The target is a peptidase S24/S26A/S26B/S26C domain-containing protein from Eubacteriales.

Target sequence: MTENTEPNGNIERQLAEQGFYVSTTVGCSMRPMLRNRRDRVIVLPIGDERLKKYDLPLYRRPDGKYILHRIIGVRDGKYVIRGDNTYAKEYVPDAWVLGYVSEFYRGKRHVLSTARSYRFYACVWNLIYPVRHLFHIGRTCAARVWHKIKPKKHSV

Starting nanobody, numbered sequentially along the chain: EVQLQASGGGFVQPGGSLRLSCAASGATDGILYPGWFRQAPGKEREFVSAIKAGRDPTHYYADSVKGRFTISRDNSKNTVYLQMNSLRAEDTATYYCAWLSLFSPTGDFDYWGQGTQVTVSS

The predicted pose of the binder on its target:
């Protein structure tokens, strides 16, 4: 899960006062797009229009955590959101959304959210999700079986 | 290392104009947002303006200076300018040039210059 480690309220203040927010990505939930502690995203405030499929909102959960994951759809008036490297959906109301990623830097490589190669990545990565999910389920099931049948050896 | 040199401050009457300059030297790779902050005596430092680096730059302004201040950049000289028009007494402050870089650990402005004093007084 990609989480921002900034203090509560600081991100909202920067977006309001400056009109942009730059974040170092933390965690692995947006791999392969973004690497833990190596890459940067530029977040802009939400405009008048709703975000679209495959956009990257920055949103704040009620528990105070800041999350940057991908919109994969809309259902019942909420965004359906999933990280690129996660396997669970989250339903996110508009009220939680603080801003969206307009561009990012993978190392020194600059990528706009409108770039065709990036949009192709977002589309393909999510089209192959059923296969990626099946592999994840298989790995999870195999790990649970190993923990149950392995003699006294600590699982890794 | 990046070093920032701000200049162009001075004394001006209300309604007047000043142009601040901020020249960067050193290793300037990875600069995302050159900008300006200011601090009046007894107050906290506040955001004034920033310009997003790149071919199609975006200009950002604090609400208190919109329409009066204009930020611009000369990429060939690694220099950022702040044109301040219609100056008011409340614009009196030390103005700091600041740059946000790709290498900032927190995503905040991490390179700061020495300030230049702007005084607006009749």
């Amino acid at each position: 899960m990609t989480e921002n480690t900034e203090p509560n309220g600081n991100i909202e203040r920067q977006l309001a006062e400056q009109g942009f927010y730059v974040s170092t990505t933390v965690g692995c939930s947006m791999r392969p797009m973004l690497r833990n502690r190596r890459d940067r995203v530029i977040v802009l405030p939400i405009g008048d229009e709703r975000l679209k499929k495959y956009d990257l909102p920055l949103y704040r959960r009620p528990d105070g955590k800041y999350i940057l994951h991908r919109i994969i759809g809309v259902r019942d008036g909420k965004y359906v959101i999933r990280g690129d490297n996660t396997y669970a959906k989250e339903y996110v109301p508009d009220a939680w959304v603080l801003g969206y990623v307009s561009e990012f830097y993978r190392g020194k490589r600059h990528v706009l959210s409108t770039a065709r190669s990036y949009r192709f990545y977002a589309c393909v990565w999510n089209l192959i999700y059923p296969v990626r999910h099946l592999f994840h389920i298989g790995r999870t099931c195999a790990a649970r079986v190993w923990h149950k049948i392995k003699p006294k050896k600590h699982s890794v | 290392e990046v070093q920032l040199q701000a200049s162009g401050g001075g004394f001006v009457q209300p309604g007047g104009s000043l142009r601040l300059s901020c020249a960067a030297s050193g290793a300037t790779d990875g600069i995302l947002y050159p900008g300006w902050f200011r601090q009046a005596p007894g107050k906290e430092r506040e955001f004034v303006s920033a310009i997003k680096a790149g071919r199609d730059p975006t200009h950002y302004y604090a609400d208190s200076v919109k329409g009066r201040f204009t930020i611009s950049r000369d990429n060939s000289k690694n220099t950022v300018y702040l044109q301040m028009n219609s100056l008011r007494a409340e614009d009196t402050a030390t103005y700091y040039c600041a740059w946000l870089s790709l290498f900032s650990p927190t995503g905040d402005f991490d390179y700061w210059g020495q300030g230049t004093q702007v005084t607006v007084s009749s």

The structures here are computed rather than measured, so every effect on binding is a prediction.

## Design 1: positions 32 and 102

The variant with phenylalanine in place of both Leu32 (CDR1) and Leu102 (CDR3) is predicted to lose much of its affinity. Both leucines rest against the target's Tyr105, and Leu102 also lies against Arg40, with which it makes a backbone hydrogen bond. The variant has no reliable placement on the target, perhaps because two rigid rings crowd this patch.

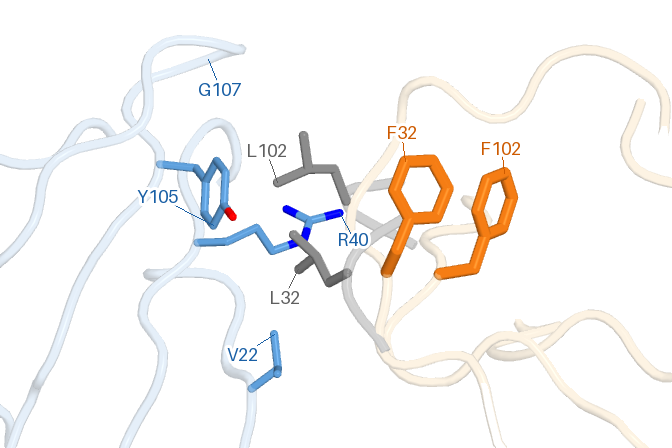
Phe32 and Phe102 overlaid on the earlier pose near target Arg40 and Tyr105, with old side chains gray, new ones orange and target residues blue. These views use one predicted model apiece and draw its polar contacts as dashes; a bond that most other predictions lack is treated as absent in the text.

## Design 2: positions 33, 100 and 107

Putting threonine in place of Tyr33 (CDR1), tyrosine in place of Leu100 and aspartate in place of Gly107 (both CDR3) severely compromises predicted affinity. Tyr33 covers the target's Phe20, Val22 and Ile42, while Leu100 meets Val22 and Gly107 grazes it. No dependable complex emerges. Removing a ring and bringing a charge near this hydrophobic surface could both be costly.

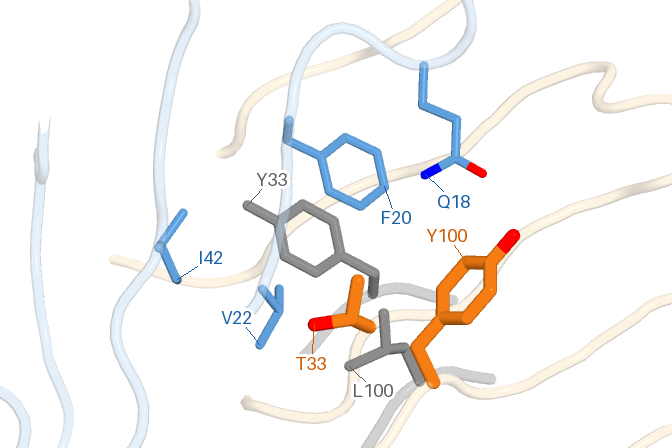
Thr33 and Tyr100 overlaid on the earlier pose near target Phe20, Val22 and Ile42.

## Design 3: positions 29 and 109

With tyrosine in place of Asp29 (CDR1) and histidine in place of Phe109 (CDR3), contact with the target should weaken sharply. Asp29 has no consistent partner, whereas Phe109 sits against the target's Phe20. The binding mode becomes uncertain, and I suspect the more polar histidine, though the pair cannot be separated.

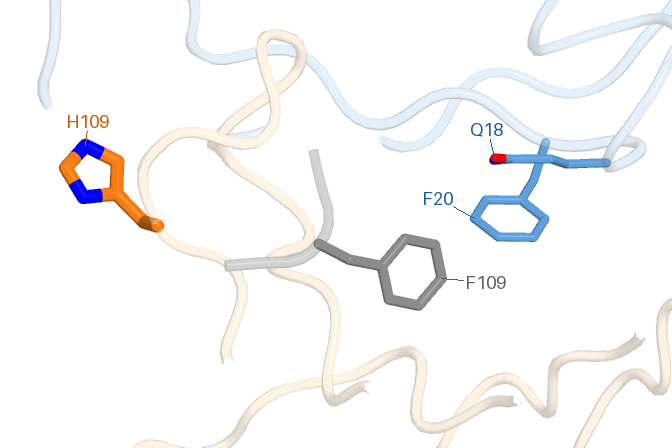
His109 overlaid on the earlier pose near target Gln18 and Phe20.

## Design 4: positions 33, 100 and 106

In this model, proline in place of Tyr33, serine in place of Leu100 and valine in place of Thr106 (CDR3) appear to leave the binder far worse at binding. Thr106 only brushes the target's Glu6 and Val22, but the other two substitutions remove much of the side-chain bulk covering Val22. That may be why no clear pose survives.

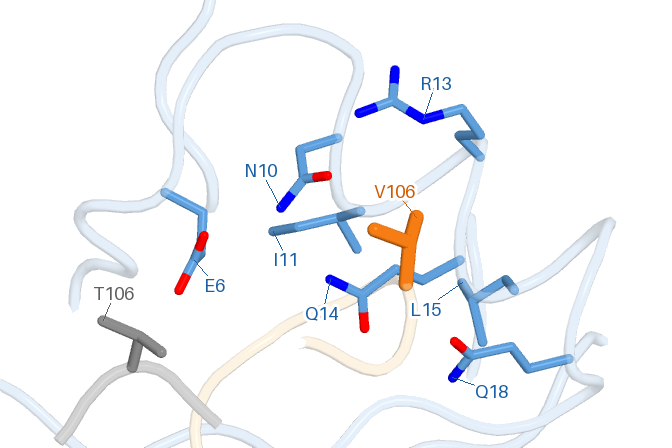
Val106 overlaid on the earlier pose near target Glu6, Gln14 and Gln18.

## Design 5: positions 102, 107 and 109

The variant with serine in place of Leu102, isoleucine in place of Gly107 and tyrosine in place of Phe109 is expected to lose affinity heavily. Its placement is unreliable. Serine could keep the backbone bond to the target's Arg40 but offers Tyr105 little surface, while isoleucine may stiffen the loop and tyrosine adds a hydroxyl near the target's Phe20.

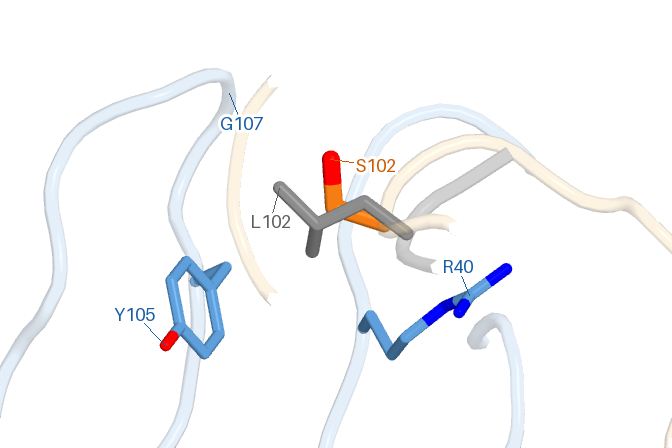
Ser102 with target Arg40, Tyr105 and Gly107.

## Design 6: positions 50 and 52

Introducing isoleucine in place of Ala50 and asparagine in place of Lys52, both in CDR2, greatly compromises modeled affinity. Ala50 lies against the target's Phe20, possibly with little room to spare, and Lys52 forms a salt bridge with Glu103 that neutral asparagine cannot make. Either could explain the lack of a convincing complex.

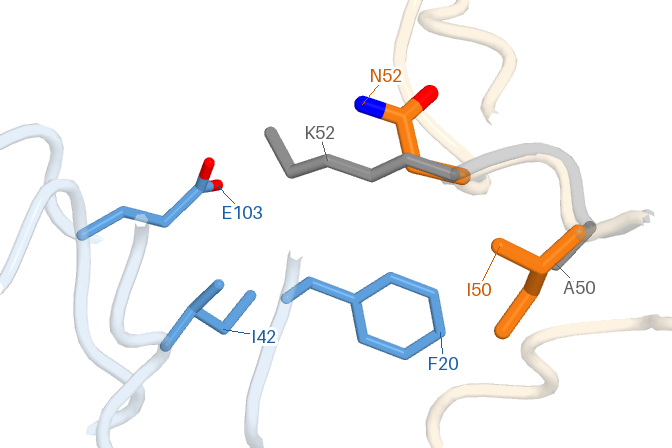
Ile50 and Asn52 overlaid on the earlier pose near target Phe20, Ile42 and Glu103.

## Design 7: positions 32, 33 and 103

With isoleucine in place of Leu32, phenylalanine in place of Tyr33 and glycine in place of Phe103 (CDR3), contact with the target should strengthen. Ile32 still meets the target's Tyr105, and Phe33 still covers Phe20, Val22 and Ile42, a nonpolar patch that may prefer a ring without a hydroxyl. Phe103 only skims Arg40 and Lys108, and glycine still skims Arg40.

Elsewhere, the binder's Tyr60 now reaches Leu44, and its Leu102 reaches Lys108. No single substitution can take the credit, and all three carry forward in the best design so far.

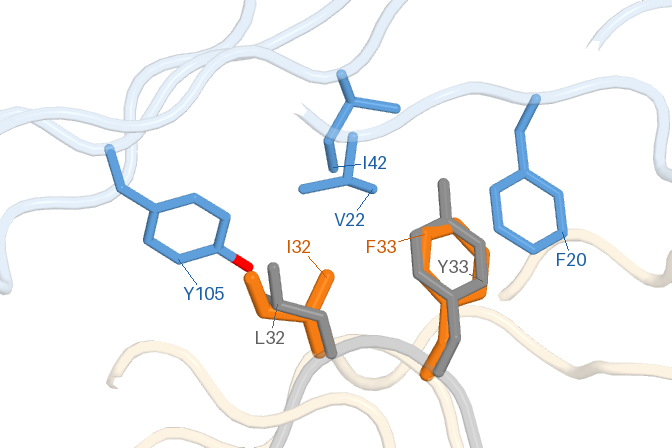
Ile32 and Phe33 with target Phe20, Val22, Ile42 and Tyr105.

## Design 8: positions 33, 100 and 107

In this model, lysine in place of Phe33, threonine in place of Leu100 and aspartate in place of Gly107 seem to leave the binder much worse at binding. All three positions lie at or near the target's Val22. Two charges and a small polar group are plausibly a poor match there, and the binder finds no settled position.

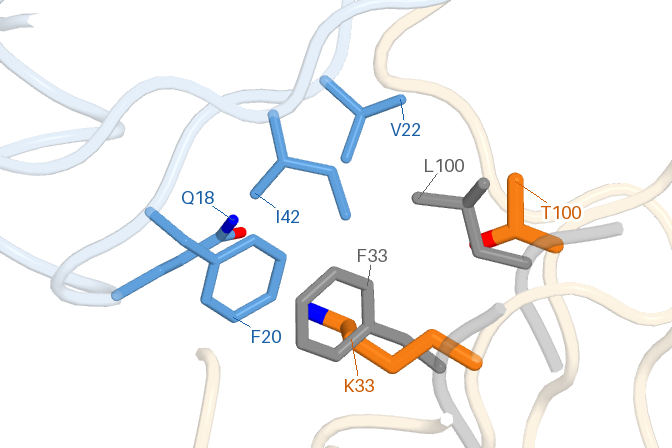
Lys33 and Thr100 overlaid on the earlier pose near target Phe20, Val22 and Ile42.

## Design 9: positions 33, 104 and 107

The variant with methionine in place of Phe33, aspartate in place of Ser104 (CDR3) and tyrosine in place of Gly107 suffers a large predicted loss of affinity. There is no trustworthy pose to inspect. Methionine is hydrophobic but lacks the flat face that covers the target's Phe20, Val22 and Ile42. The other substitutions might disturb the loop that holds Ser104 in a backbone hydrogen bond with Arg40.

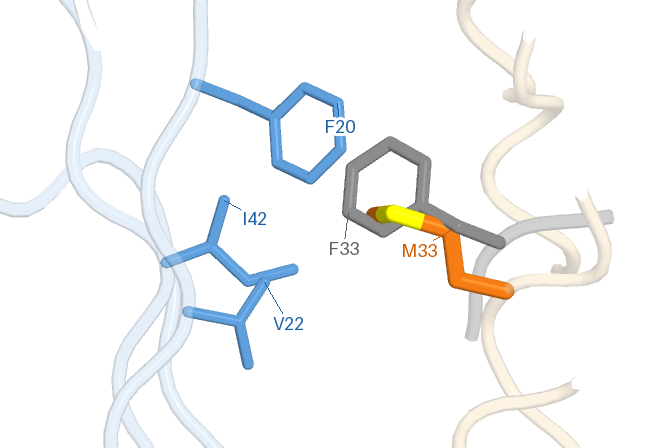
Met33 with target Phe20, Val22 and Ile42.

## Design 10: positions 32, 100 and 104

Using leucine in place of Ile32, methionine in place of Leu100 and glycine in place of Ser104 compromises predicted affinity. Leu32 touches the target's Val22 as well as Tyr105, Met100 stays on Val22, and Gly104 keeps the backbone bond to Arg40, which evidently needs no serine side chain.

The binder's Lys52 gains contact with Ile42 and its Thr106 hydrogen bonds to Thr24, while Leu102 loses Lys108. These contacts do not readily explain the decline.

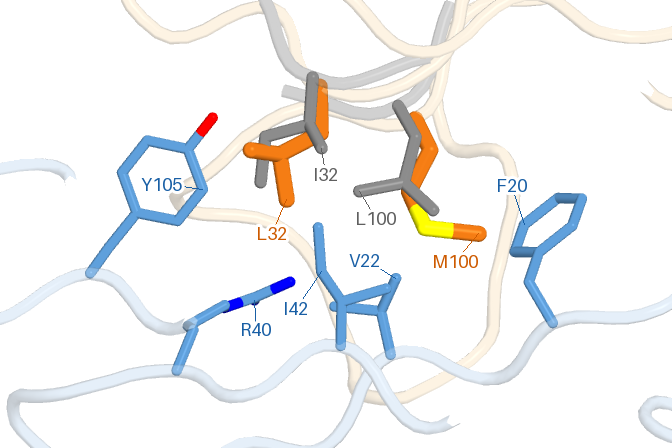
Leu32 and Met100 with target Val22, Ile42 and Tyr105.

## Design 11: positions 32 and 100

With leucine in place of Ile32 and threonine in place of Leu100, binding should weaken drastically. The model cannot place this variant with confidence. Leu32 sits against the target's Tyr105 in both the starting design and design 10, so suspicion falls on Thr100, probably too short and polar to cover Val22.

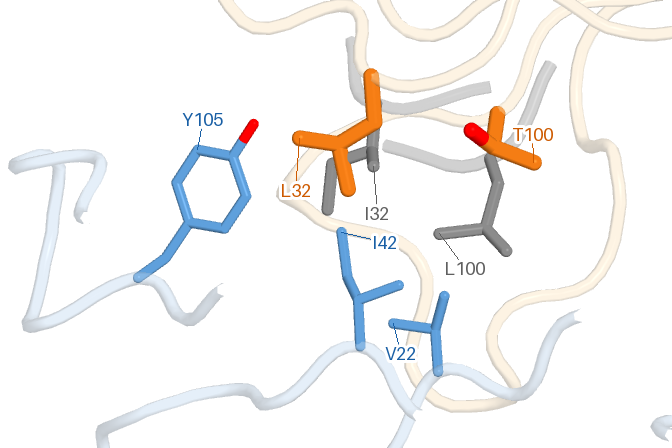
Leu32 and Thr100 with target Val22, Ile42 and Tyr105.

## Design 12: positions 32 and 102

In this model, proline in place of Ile32 and phenylalanine in place of Leu102 appear to make a far poorer binder. The original side chains both meet the target's Tyr105, with Leu102 also against Lys108. Proline may distort CDR1, or the ring may not fit, and the resulting pose is too uncertain to decide.

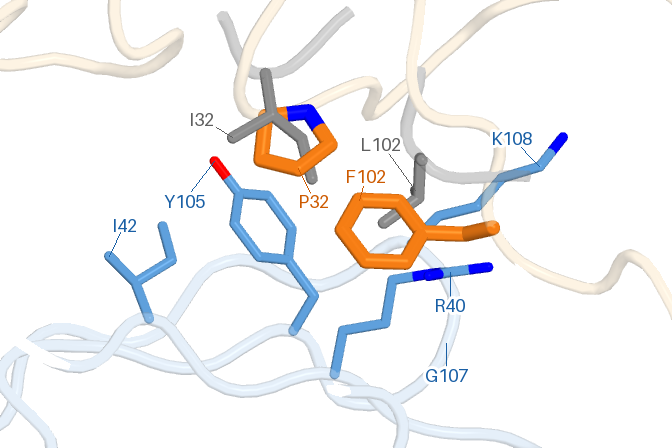
Pro32 and Phe102 with target Arg40, Tyr105 and Lys108.

## Design 13: positions 34 and 58

The variant with methionine in place of Pro34 (CDR1) and lysine in place of Thr58 (CDR2) is predicted to gain affinity. Neither original residue contacts the target consistently, nor does Met34. Lys58 just reaches the target's Leu44 and Glu103, whose negative charge may suit it.

The binder's Ile32 now also meets Ile42, and its Pro105 makes a backbone hydrogen bond with Thr24. The benefit may therefore be indirect, through loops that settle differently. Both substitutions join those from design 7 in the best design so far.

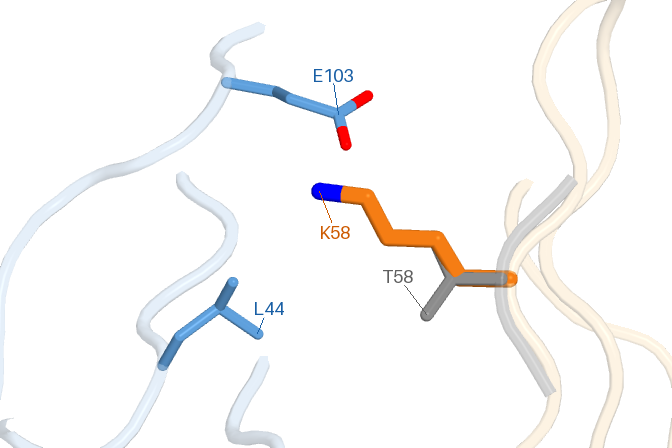
Lys58 with target Leu44 and Glu103.

## Design 14: positions 33, 104 and 109

Placing tyrosine at Phe33, lysine at Ser104 and arginine at Phe109 badly compromises expected affinity. No well-defined complex remains. Tyr33 is accommodated in the starting design, so the new charges are likelier causes. Lys104 would sit near the target's positive Arg40, and Arg109 replaces a nonpolar partner of Phe20.

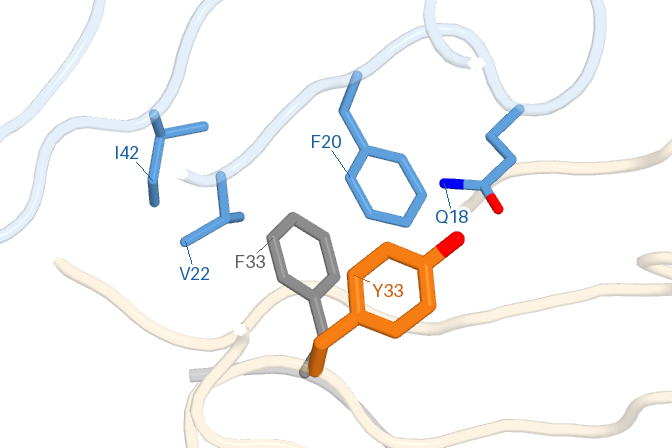
Tyr33 overlaid on the earlier pose near target Phe20, Val22 and Ile42.

## Design 15: positions 33 and 102

With leucine in place of Phe33 and phenylalanine in place of Leu102, contact should become much weaker. The placement is again doubtful. Leucine offers less cover for the target's Phe20, Val22 and Ile42, while phenylalanine may crowd Tyr105 and Lys108. Every design containing Phe102 fares badly, although none tests it alone.

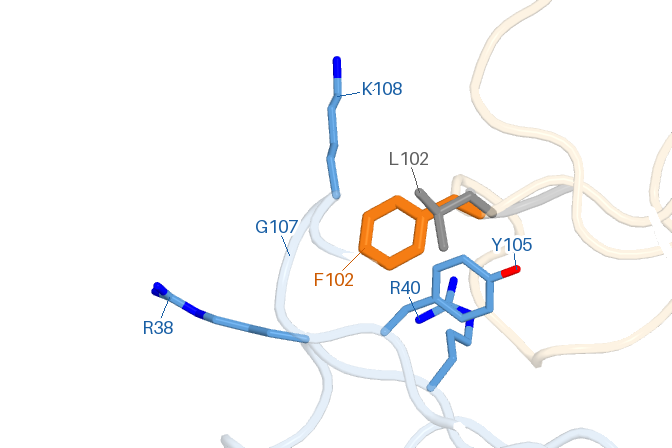
Phe102 with target Arg40, Tyr105 and Lys108.

## What the target wants

Design 13 is the best overall, and is predicted to bind far better than the start. It carries Ile32, Phe33, Met34, Lys58 and Gly103.

Its sequence: EVQLQASGGGFVQPGGSLRLSCAASGATDGIIFMGWFRQAPGKEREFVSAIKAGRDPKHYYADSVKGRFTISRDNSKNTVYLQMNSLRAEDTATYYCAWLSLGSPTGDFDYWGQGTQVTVSS

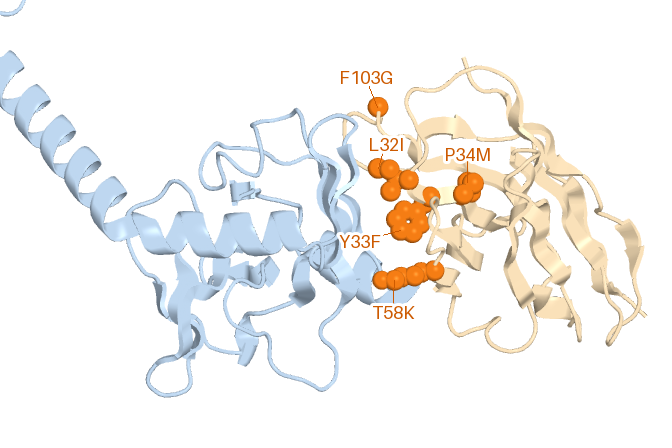
The whole final complex, with the target pale blue, the binder pale orange and side chains that differ from the start as orange spheres.

The predictions favor nonpolar cover for the target's Phe20, Val22 and Ile42. On the binder, that means an aromatic ring at 33, preferably phenylalanine, with leucine at 100, phenylalanine at 109 and a small alanine at 50. Framework residues Phe47 and Tyr60 also lie against Phe20, and extend the contact to Gln18 and Leu44, respectively.

Around the target's Tyr105, they favor branched aliphatic side chains, Ile32 and Leu102. The polar anchors are the binder's Lys52, paired with Glu103, and CDR3 backbone hydrogen bonds from positions 102 and 104 to Arg40 and from 105 to Thr24.

The models argue against charged or small polar residues over the hydrophobic patch, a ring at 102, and replacing the binder's Gly107. Because every design combines substitutions, these preferences remain inferences about individual positions.